A binder for this site on a DUF1036 domain-containing protein from Actinomycetes has to satisfy two kinds of chemistry at once. The target's strands display nonpolar and aromatic side chains beside an acidic one, while its loops expose backbone groups that need hydrogen-bond partners once water is displaced. The effects on binding described here, like the structures behind them, are computed and have not been tested by experiment.

The target sequence is: MGLTISNRYSARVYVAIGFSDDSCPNNTGPHIMGWWGIDPGGSALVYANDVNEYSPMWLYVAEAVDGVVWAGQHAAQVPNEAFNRCWSPGISGGYARGFRELYVGDNEDYTLTLTR

The starting design, a helical minibinder of 73 residues, is: QLLIDTRPKTREGAIAVLEQFAEYLRKSDEENYKMLEDVFRHAESGKINAGFLRLIAEGFSDDVIEAARRRAQ

Co-folded model of the target and the binder:
Amino acid sequence: MGLTISNRYSARVYVAIGFSDDSCPNNTGPHIMGWWGIDPGGSALVYANDVNEYSPMWLYVAEAVDGVVWAGQHAAQVPNEAFNRCWSPGISGGYARGFRELYVGDNEDYTLTLTR
Amino acid sequence: QLLIDTRPKTREGAIAVLEQFAEYLRKSDEENYKMLEDVFRHAESGKINAGFLRLIAEGFSDDVIEAARRRAQ
Repeated sequence: MGLTISNRYSARVYVAIGFSDDSCPNNTGPHIMGWWGIDPGGSALVYANDVNEYSPMWLYVAEAVDGVVWAGQHAAQVPNEAFNRCWSPGISGGYARGFRELYVGDNEDYTLTLTR
Repeated sequence: QLLIDTRPKTREGAIAVLEQFAEYLRKSDEENYKMLEDVFRHAESGKINAGFLRLIAEGFSDDVIEAARRRAQ
């Protein structure tokens, strides 16, 4: 089904996600992808499969163009440009972002709603 | 006495950190306890990427240390 990001904030937001799937070797790190740009009132389907298949916990970071951020304590290096890769602790290049937890639980389909 | 490996280098070490953090939260933060318990169960079944587990465990390590310091007072 999928993970949908819904932007109910008042500014355009760029979102990156981190998650576990079978595309990254066990000793690398989470699969990381970004950035989806989402206008106020808009949404994006950022993942199209069962969100609970590998891990009930995902990571995300969102940055609004007005400087508001949705961030957390899970540090990872990510570029400002679009990316789709396996992250690992030894990889450099880009800027440190603090990713926030997203608990999808037993759901196969989840919507994360960004509000102020 | 808090004996938590705050920088696990192995999959098993990361699982141990998450299990300790979940137990620490059992009475004080039911939602985070449930989340970490579910992560722990998926880790035991081999579904979760080991590097992801280490990233998660590292992110929670500072919270566990801080909670332990507060209880020691």

Each step makes one or two replacements in the binder and compares the variant with the running best, which at first is the starting design.

## Step 1: A50→L

The A50→L variant, modelled in complex with the target, is seemingly a stronger binder and becomes the running best. At the start of binder helix 3, alanine rests against target N26, whereas leucine reaches target N27. The longer side chain probably covers more of this loop, which offers surface for packing even though it is polar.

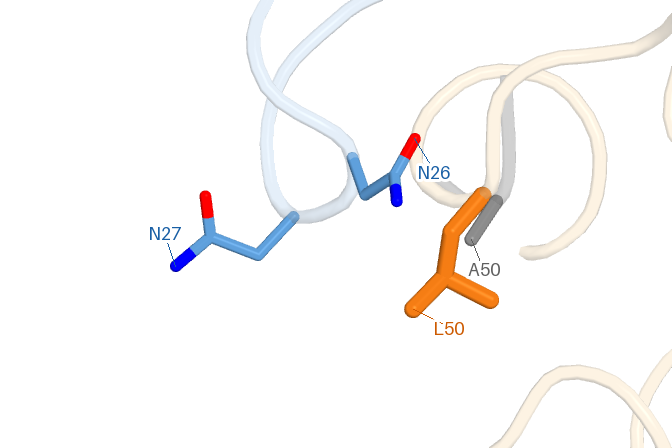
A50→L beside target N26 and N27, with the old side chain in gray, the new one in orange and target residues in blue. These views use one predicted model apiece and draw its polar contacts as dashes; a bond that most other predictions lack is treated as absent in the text.

## Step 2: L2→F

When you put L2→F into the binder, predicted affinity holds, and the running best is unchanged. This position lies in a loop at the binder's N terminus, where neither side chain keeps a lasting contact with the target, so the ring presumably has nothing to add.

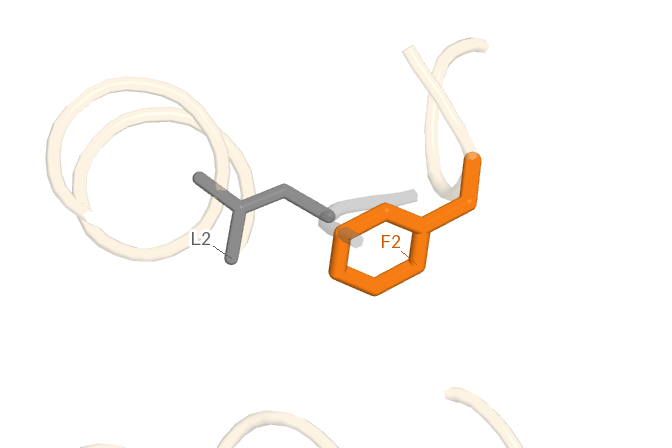
L2→F, with the old binder laid onto the new pose and no target residue near enough to draw.

## Step 3: G51→W

In the G51→W variant, the computed interaction is greatly weakened, so glycine stays. Early in helix 3, it lies just within reach of target T28, G29 and P30. With tryptophan, the binder cannot be placed reliably on the target. A likely reason is that the helix passes too close to this loop to admit a bulky ring.

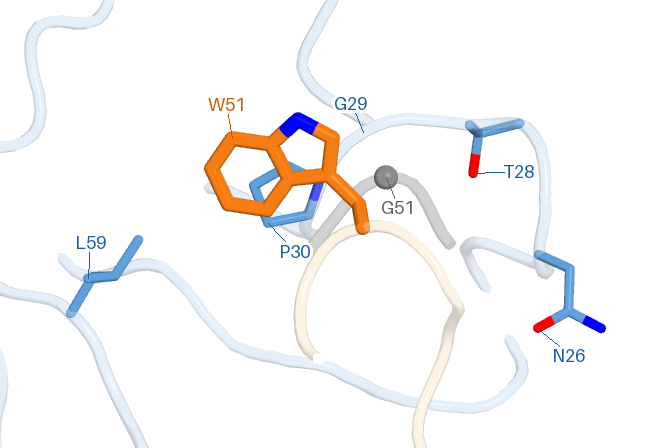
G51→W with target N26, T28, G29, P30 and L59.

## Step 4: D38→V and L50→T

The variant carrying D38→V and L50→T is modelled as a much weaker binder and is set aside. In helix 2, valine still lies against target P56 and Y103 but cannot form aspartate's hydrogen bond to the tyrosine. Threonine trades leucine's contact with target N27 for packing and hydrogen bonds at N26. The missing bond to tyrosine, the missing leucine or both could be responsible.

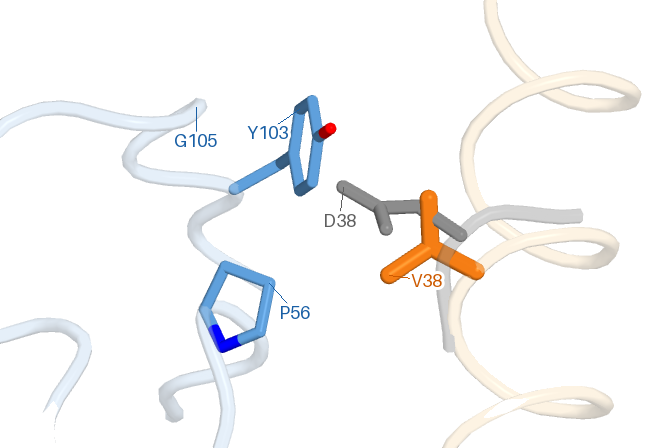
D38→V with target P56, Y103 and G105.

## Step 5: S61→R and D63→R

When you put S61→R and D63→R into helix 3, predicted affinity rises sharply, and both join the running best. Position 63 gives up a hydrogen bond to target Q73 and forms a salt bridge with target E101. Position 61 has no stable target contact before or after. Turning a negative charge into a positive one near glutamate is the plausible explanation, although neither replacement is tested alone.

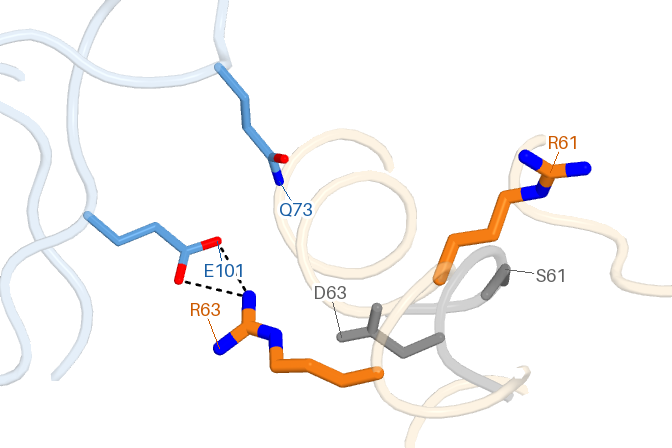
D63→R and S61→R with target Q73 and E101, the old binder laid onto the new pose.

## Step 6: N49→Q

In the N49→Q variant, the modelled interaction is weakened, and asparagine is retained. From the loop before helix 3, binder N49 hydrogen-bonds to the backbone of target P25 and G29. Glutamine bonds instead to target S20 and the backbone of D21 and C24, while binder K47 loses its backbone bond to that serine. The same amide on a longer arm appears to rearrange a network that suits the shorter one.

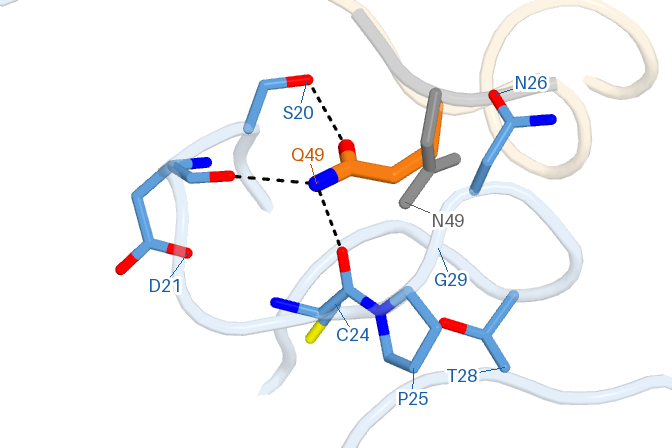
N49→Q among target S20, D21, C24, P25, N26, T28 and G29.

## Step 7: M35→E and L55→G

With M35→E and L55→G, the modelled binder looks far weaker, and neither is kept. Glutamate in helix 2 preserves methionine's contact with target Y103, but glycine in helix 3 loses leucine's packing against target P30 and W87 and only grazes H74. Uncovering those rings may be costly. Glycine also tends to destabilize helices, and the new acid may be unwelcome near target E101.

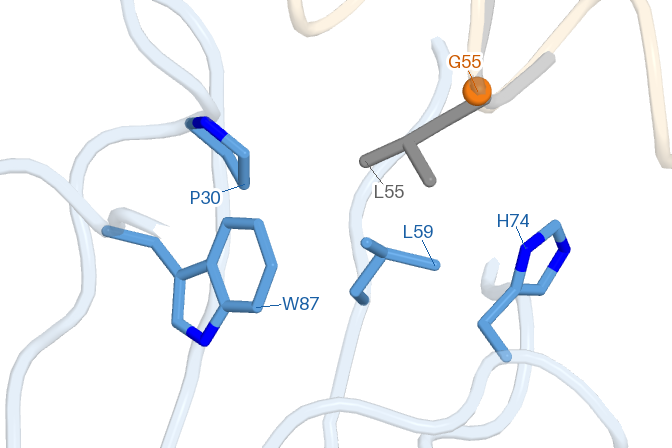
L55→G with target P30, L59, H74 and W87.

## Step 8: G51→A and G59→V

Putting G51→A and G59→V into helix 3 makes predicted affinity fall steeply, so both glycines remain. Alanine touches target G29, but the backbone-to-backbone hydrogen bond with target N26 is gone. Valine meets target E101 and loses the backbone bond to target Q73. Added bulk at either position may shift the helix away from its polar partners.

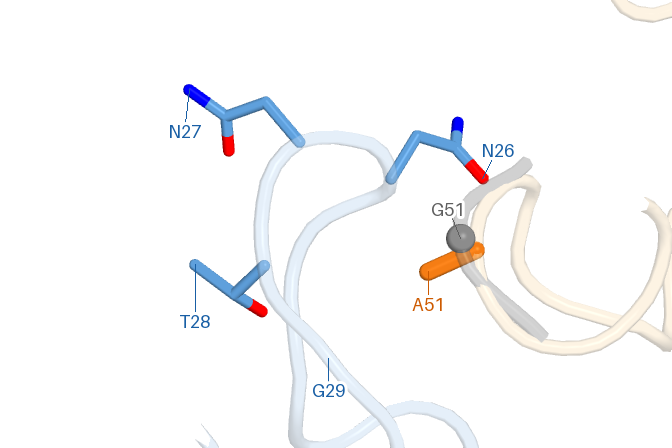
G51→A beside target N26, N27, T28 and G29.

## Step 9: D38→N and F40→L

In the variant with D38→N and F40→L, the computed interaction is strengthened, and both helix 2 replacements are carried forward. Asparagine keeps the packing against target P56 and Y103 and the bond to Y103, then adds hydrogen bonds to target D106 and the G105 backbone. An amide can donate hydrogen bonds and should suit an acidic neighbour better than aspartate does. Position 40 makes no persistent target contact in either form, but an indirect contribution remains possible.

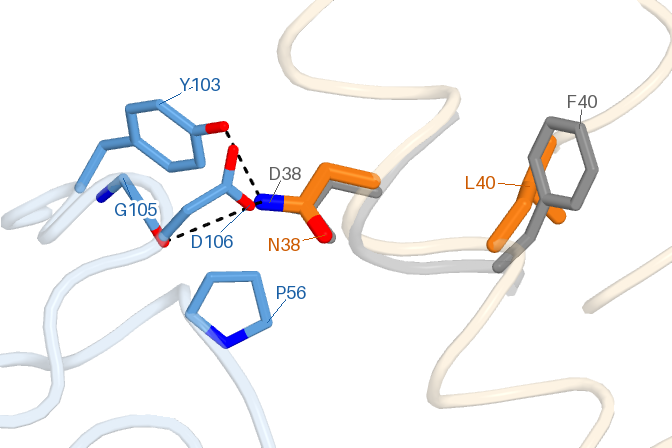
D38→N and F40→L with target P56, Y103, G105 and D106.

## Step 10: K47→I and N49→G

Modelled against the target, the variant with K47→I and N49→G appears to bind much more weakly and is dropped. In the binder's loop, isoleucine maintains contact with target Y54 but lacks the backbone bond to target S20. Glycine forfeits asparagine's bonds to the backbone of target C24, P25 and G29. Losing that network is a likely cause, in keeping with step 6, though isoleucine may share the blame.

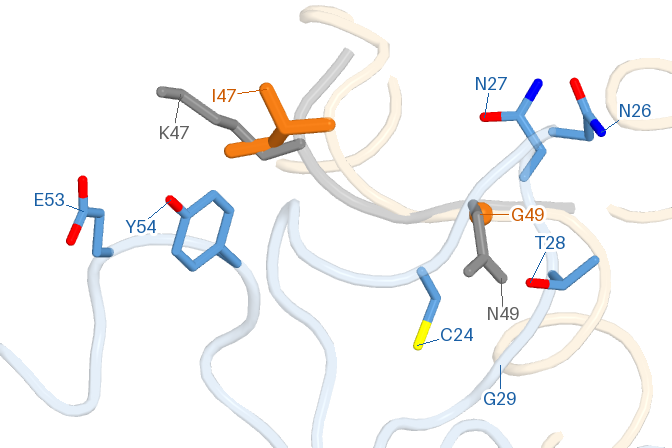
N49→G and K47→I with target C24, N26, N27, T28, G29, E53 and Y54.

## Step 11: M35→I and K47→Y

When you introduce M35→I and K47→Y, expected affinity drops a long way, and the running best stands. Tyrosine preserves lysine's contacts with target S20 and Y54. Isoleucine, however, touches target E101 in place of methionine's partners, target M57 and Y103. This hints that a short, branched side chain fits position 35 poorly, without clearing the tyrosine.

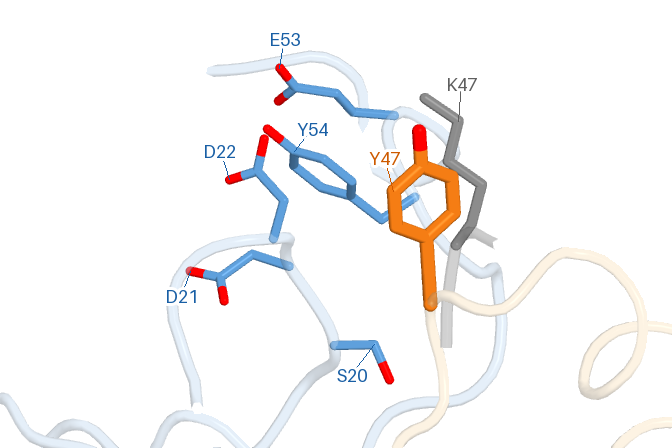
K47→Y with target S20, D21, D22, E53 and Y54.

## Step 12: M35→F

In the M35→F variant, the predicted interaction is greatly weakened, so methionine stays. Phenylalanine still reaches target M57 and Y103 and adds E101, but nearby binder N38 loses its packing against target P56 and its bond to Y103. The rigid ring seems to disturb a neighbour that flexible methionine accommodates.

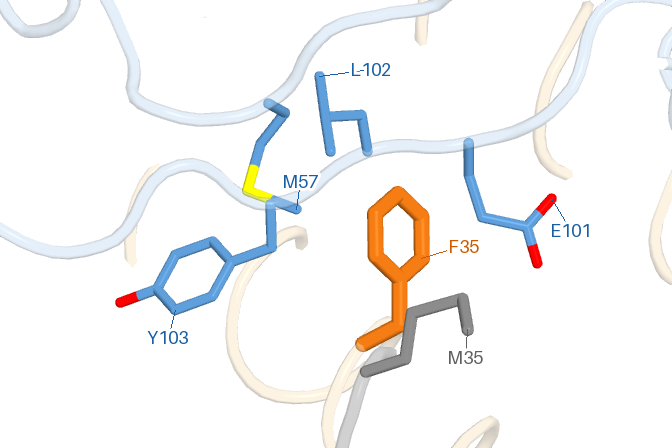
M35→F with target M57, E101, L102 and Y103, the old binder laid onto the new pose.

## Step 13: I48→M and G59→S

The variant with I48→M and G59→S is, as modelled, seemingly no different as a binder and is not adopted. Methionine in the loop lies against target S55 just as isoleucine does. Serine hydrogen-bonds to target E101, which glycine only brushes, but other contacts lapse, including the bond from binder K47 to target S20. The gains and losses may cancel.

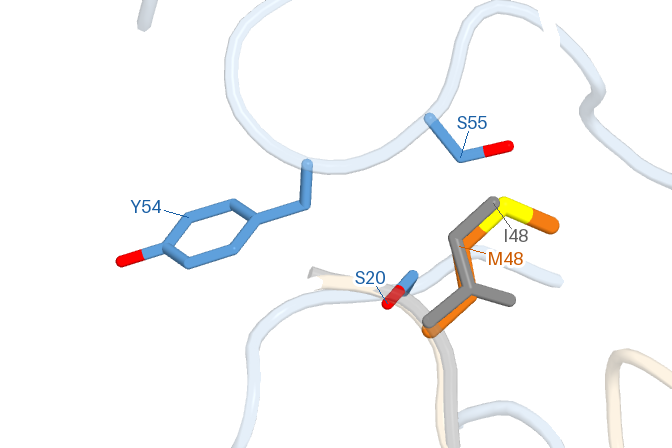
I48→M with target S20, Y54 and S55.

## Step 14: G51→Q and L55→F

When G51→Q and L55→F enter helix 3, predicted affinity falls sharply, and both are discarded. Glutamine spreads across target N27, T28, G29 and W87, losing glycine's backbone bond to N26. Phenylalanine retains leucine's contacts with target P30 and W87 and adds target L59. Binder N49 also loses its hold on target G29, which suggests crowding at the loop, as in the other variants with a side chain at position 51.

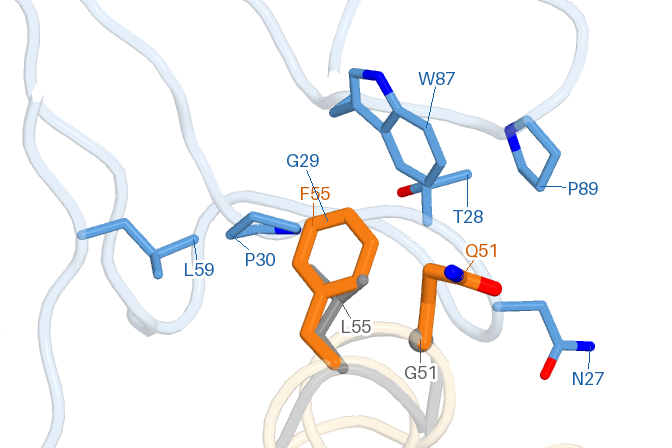
L55→F and G51→Q with target N27, T28, G29, P30, L59, W87 and P89.

## Step 15: I48→V and R54→E

With I48→V and R54→E, the computed interaction is weakened, and neither is kept. Valine still touches target S55. In helix 3, arginine only skims target N27, and glutamate finds no regular partner. These contacts do not clearly explain the decline.

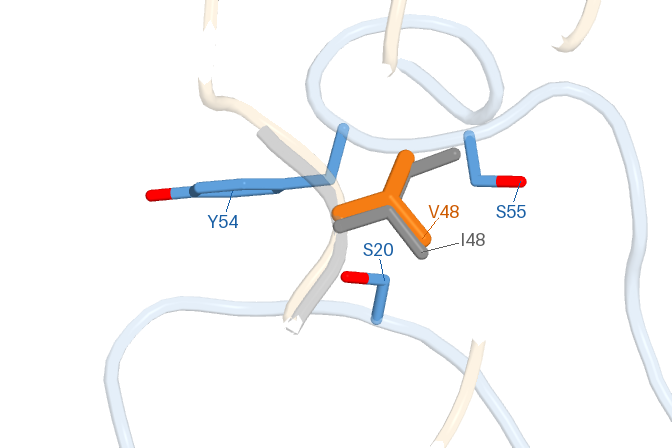
I48→V with target S20, Y54 and S55.

## Step 16: F52→K

The F52→K variant is predicted to be a far weaker binder, so phenylalanine remains. From helix 3, its ring nestles among target F19, S20, G29, P30 and L59. With lysine, no dependable arrangement of the complex emerges. Burying a charge in this largely nonpolar pocket would probably cost hydration with little in return.

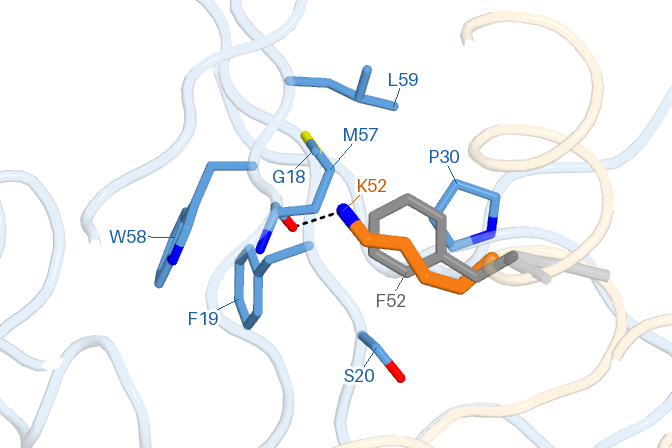
F52→K with target G18, F19, S20, P30, M57, W58 and L59.

## Step 17: V39→F and R54→H

When you put V39→F and R54→H into the binder, computed affinity stays about level, leaving the running best in place. Phenylalanine in helix 2 keeps valine's contact with target M57 and adds P56, while histidine loses arginine's glancing contact with target N27. There seems to be room for a ring at position 39, with no evident benefit in this pairing.

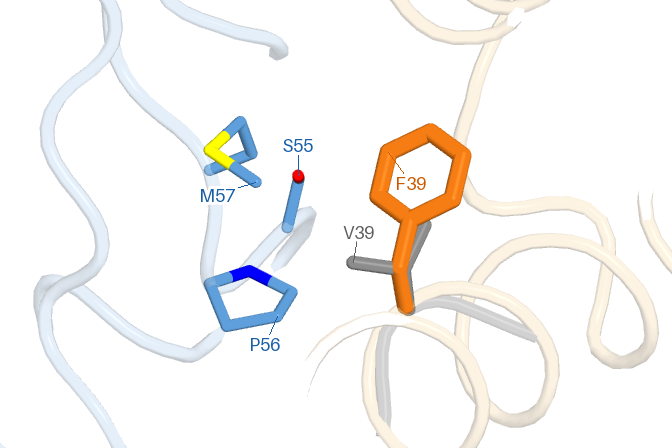
V39→F with target S55, P56 and M57.

## Step 18: H42→Q

In the H42→Q variant, the modelled interaction is greatly weakened, and histidine is retained. At this helix 2 position, both residues lie against target Y54, S55 and P56 and bond to the backbone of target N52. Only histidine also bonds to that asparagine's side chain. This bond and the flat ring's fit may both matter, though the visible change is small for so large an effect.

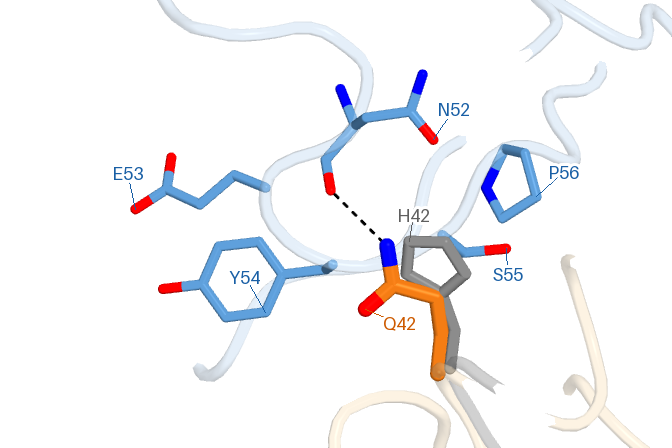
H42→Q with target N52, E53, Y54, S55 and P56.

## Step 19: F52→M and L55→N

The variant with F52→M and L55→N, modelled in the complex, is seemingly a weaker binder and is set aside. Methionine keeps contact with target P30 and L59 but exchanges F19, S20 and G29 for M57 and W58. Asparagine makes only faint contacts where leucine sits against target P30 and W87. Poorer nonpolar coverage at either position could account for the result.

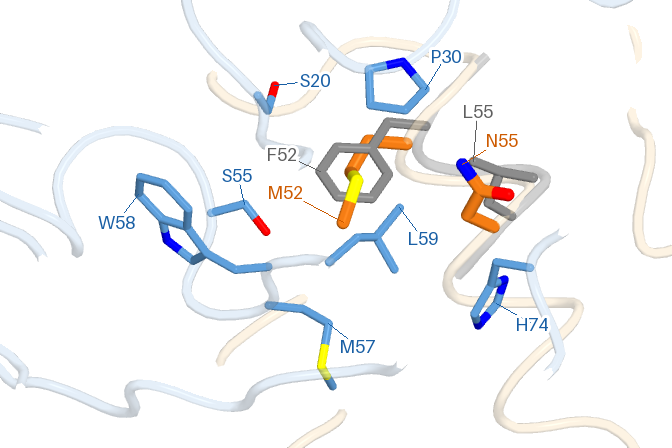
F52→M and L55→N with target S20, P30, S55, M57, W58, L59 and H74.

## The resulting design

The best design overall is the running best from step 9, which combines D38→N, F40→L, A50→L, S61→R and D63→R. It is predicted to bind far better than the starting design, and its interface is modelled with confidence.

Its sequence is: QLLIDTRPKTREGAIAVLEQFAEYLRKSDEENYKMLENVLRHAESGKINLGFLRLIAEGFRDRVIEAARRRAQ

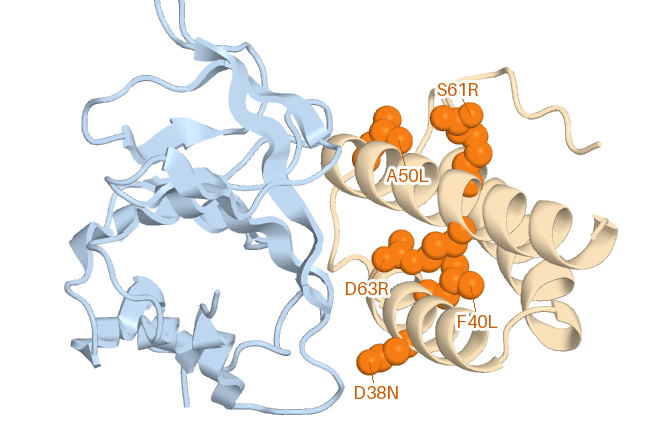
The whole final complex, with the target in pale blue, the binder in pale orange and side chains that differ from the start as orange spheres.

The predictions favor a nonpolar centre in which binder F52 fills the pocket around target F19, P30 and L59, and binder L55 covers target P30 and W87. Beside it, they favor a close fit to the target loop from C24 to G29, with a short amide at binder position 49 to bond to the backbone, leucine at 50 and glycine at 51.

Along binder helix 2, the preferred residues are a flexible methionine at 35 against target M57 and Y103, and histidine at 42 facing target N52. Asparagine at binder position 38 and arginine at 63 appear to complement target D106 and E101 respectively, although the evidence for each comes from a paired replacement. Binder positions 2 and 39 look more tolerant of change.

The models argue against any side chain at binder position 51, a charge at 52, a longer amide at 49, a ring at 35 or glutamine at 42. Less directly, the paired replacements also discourage a small or polar residue at 55 and the loss of hydrogen bonding at 38.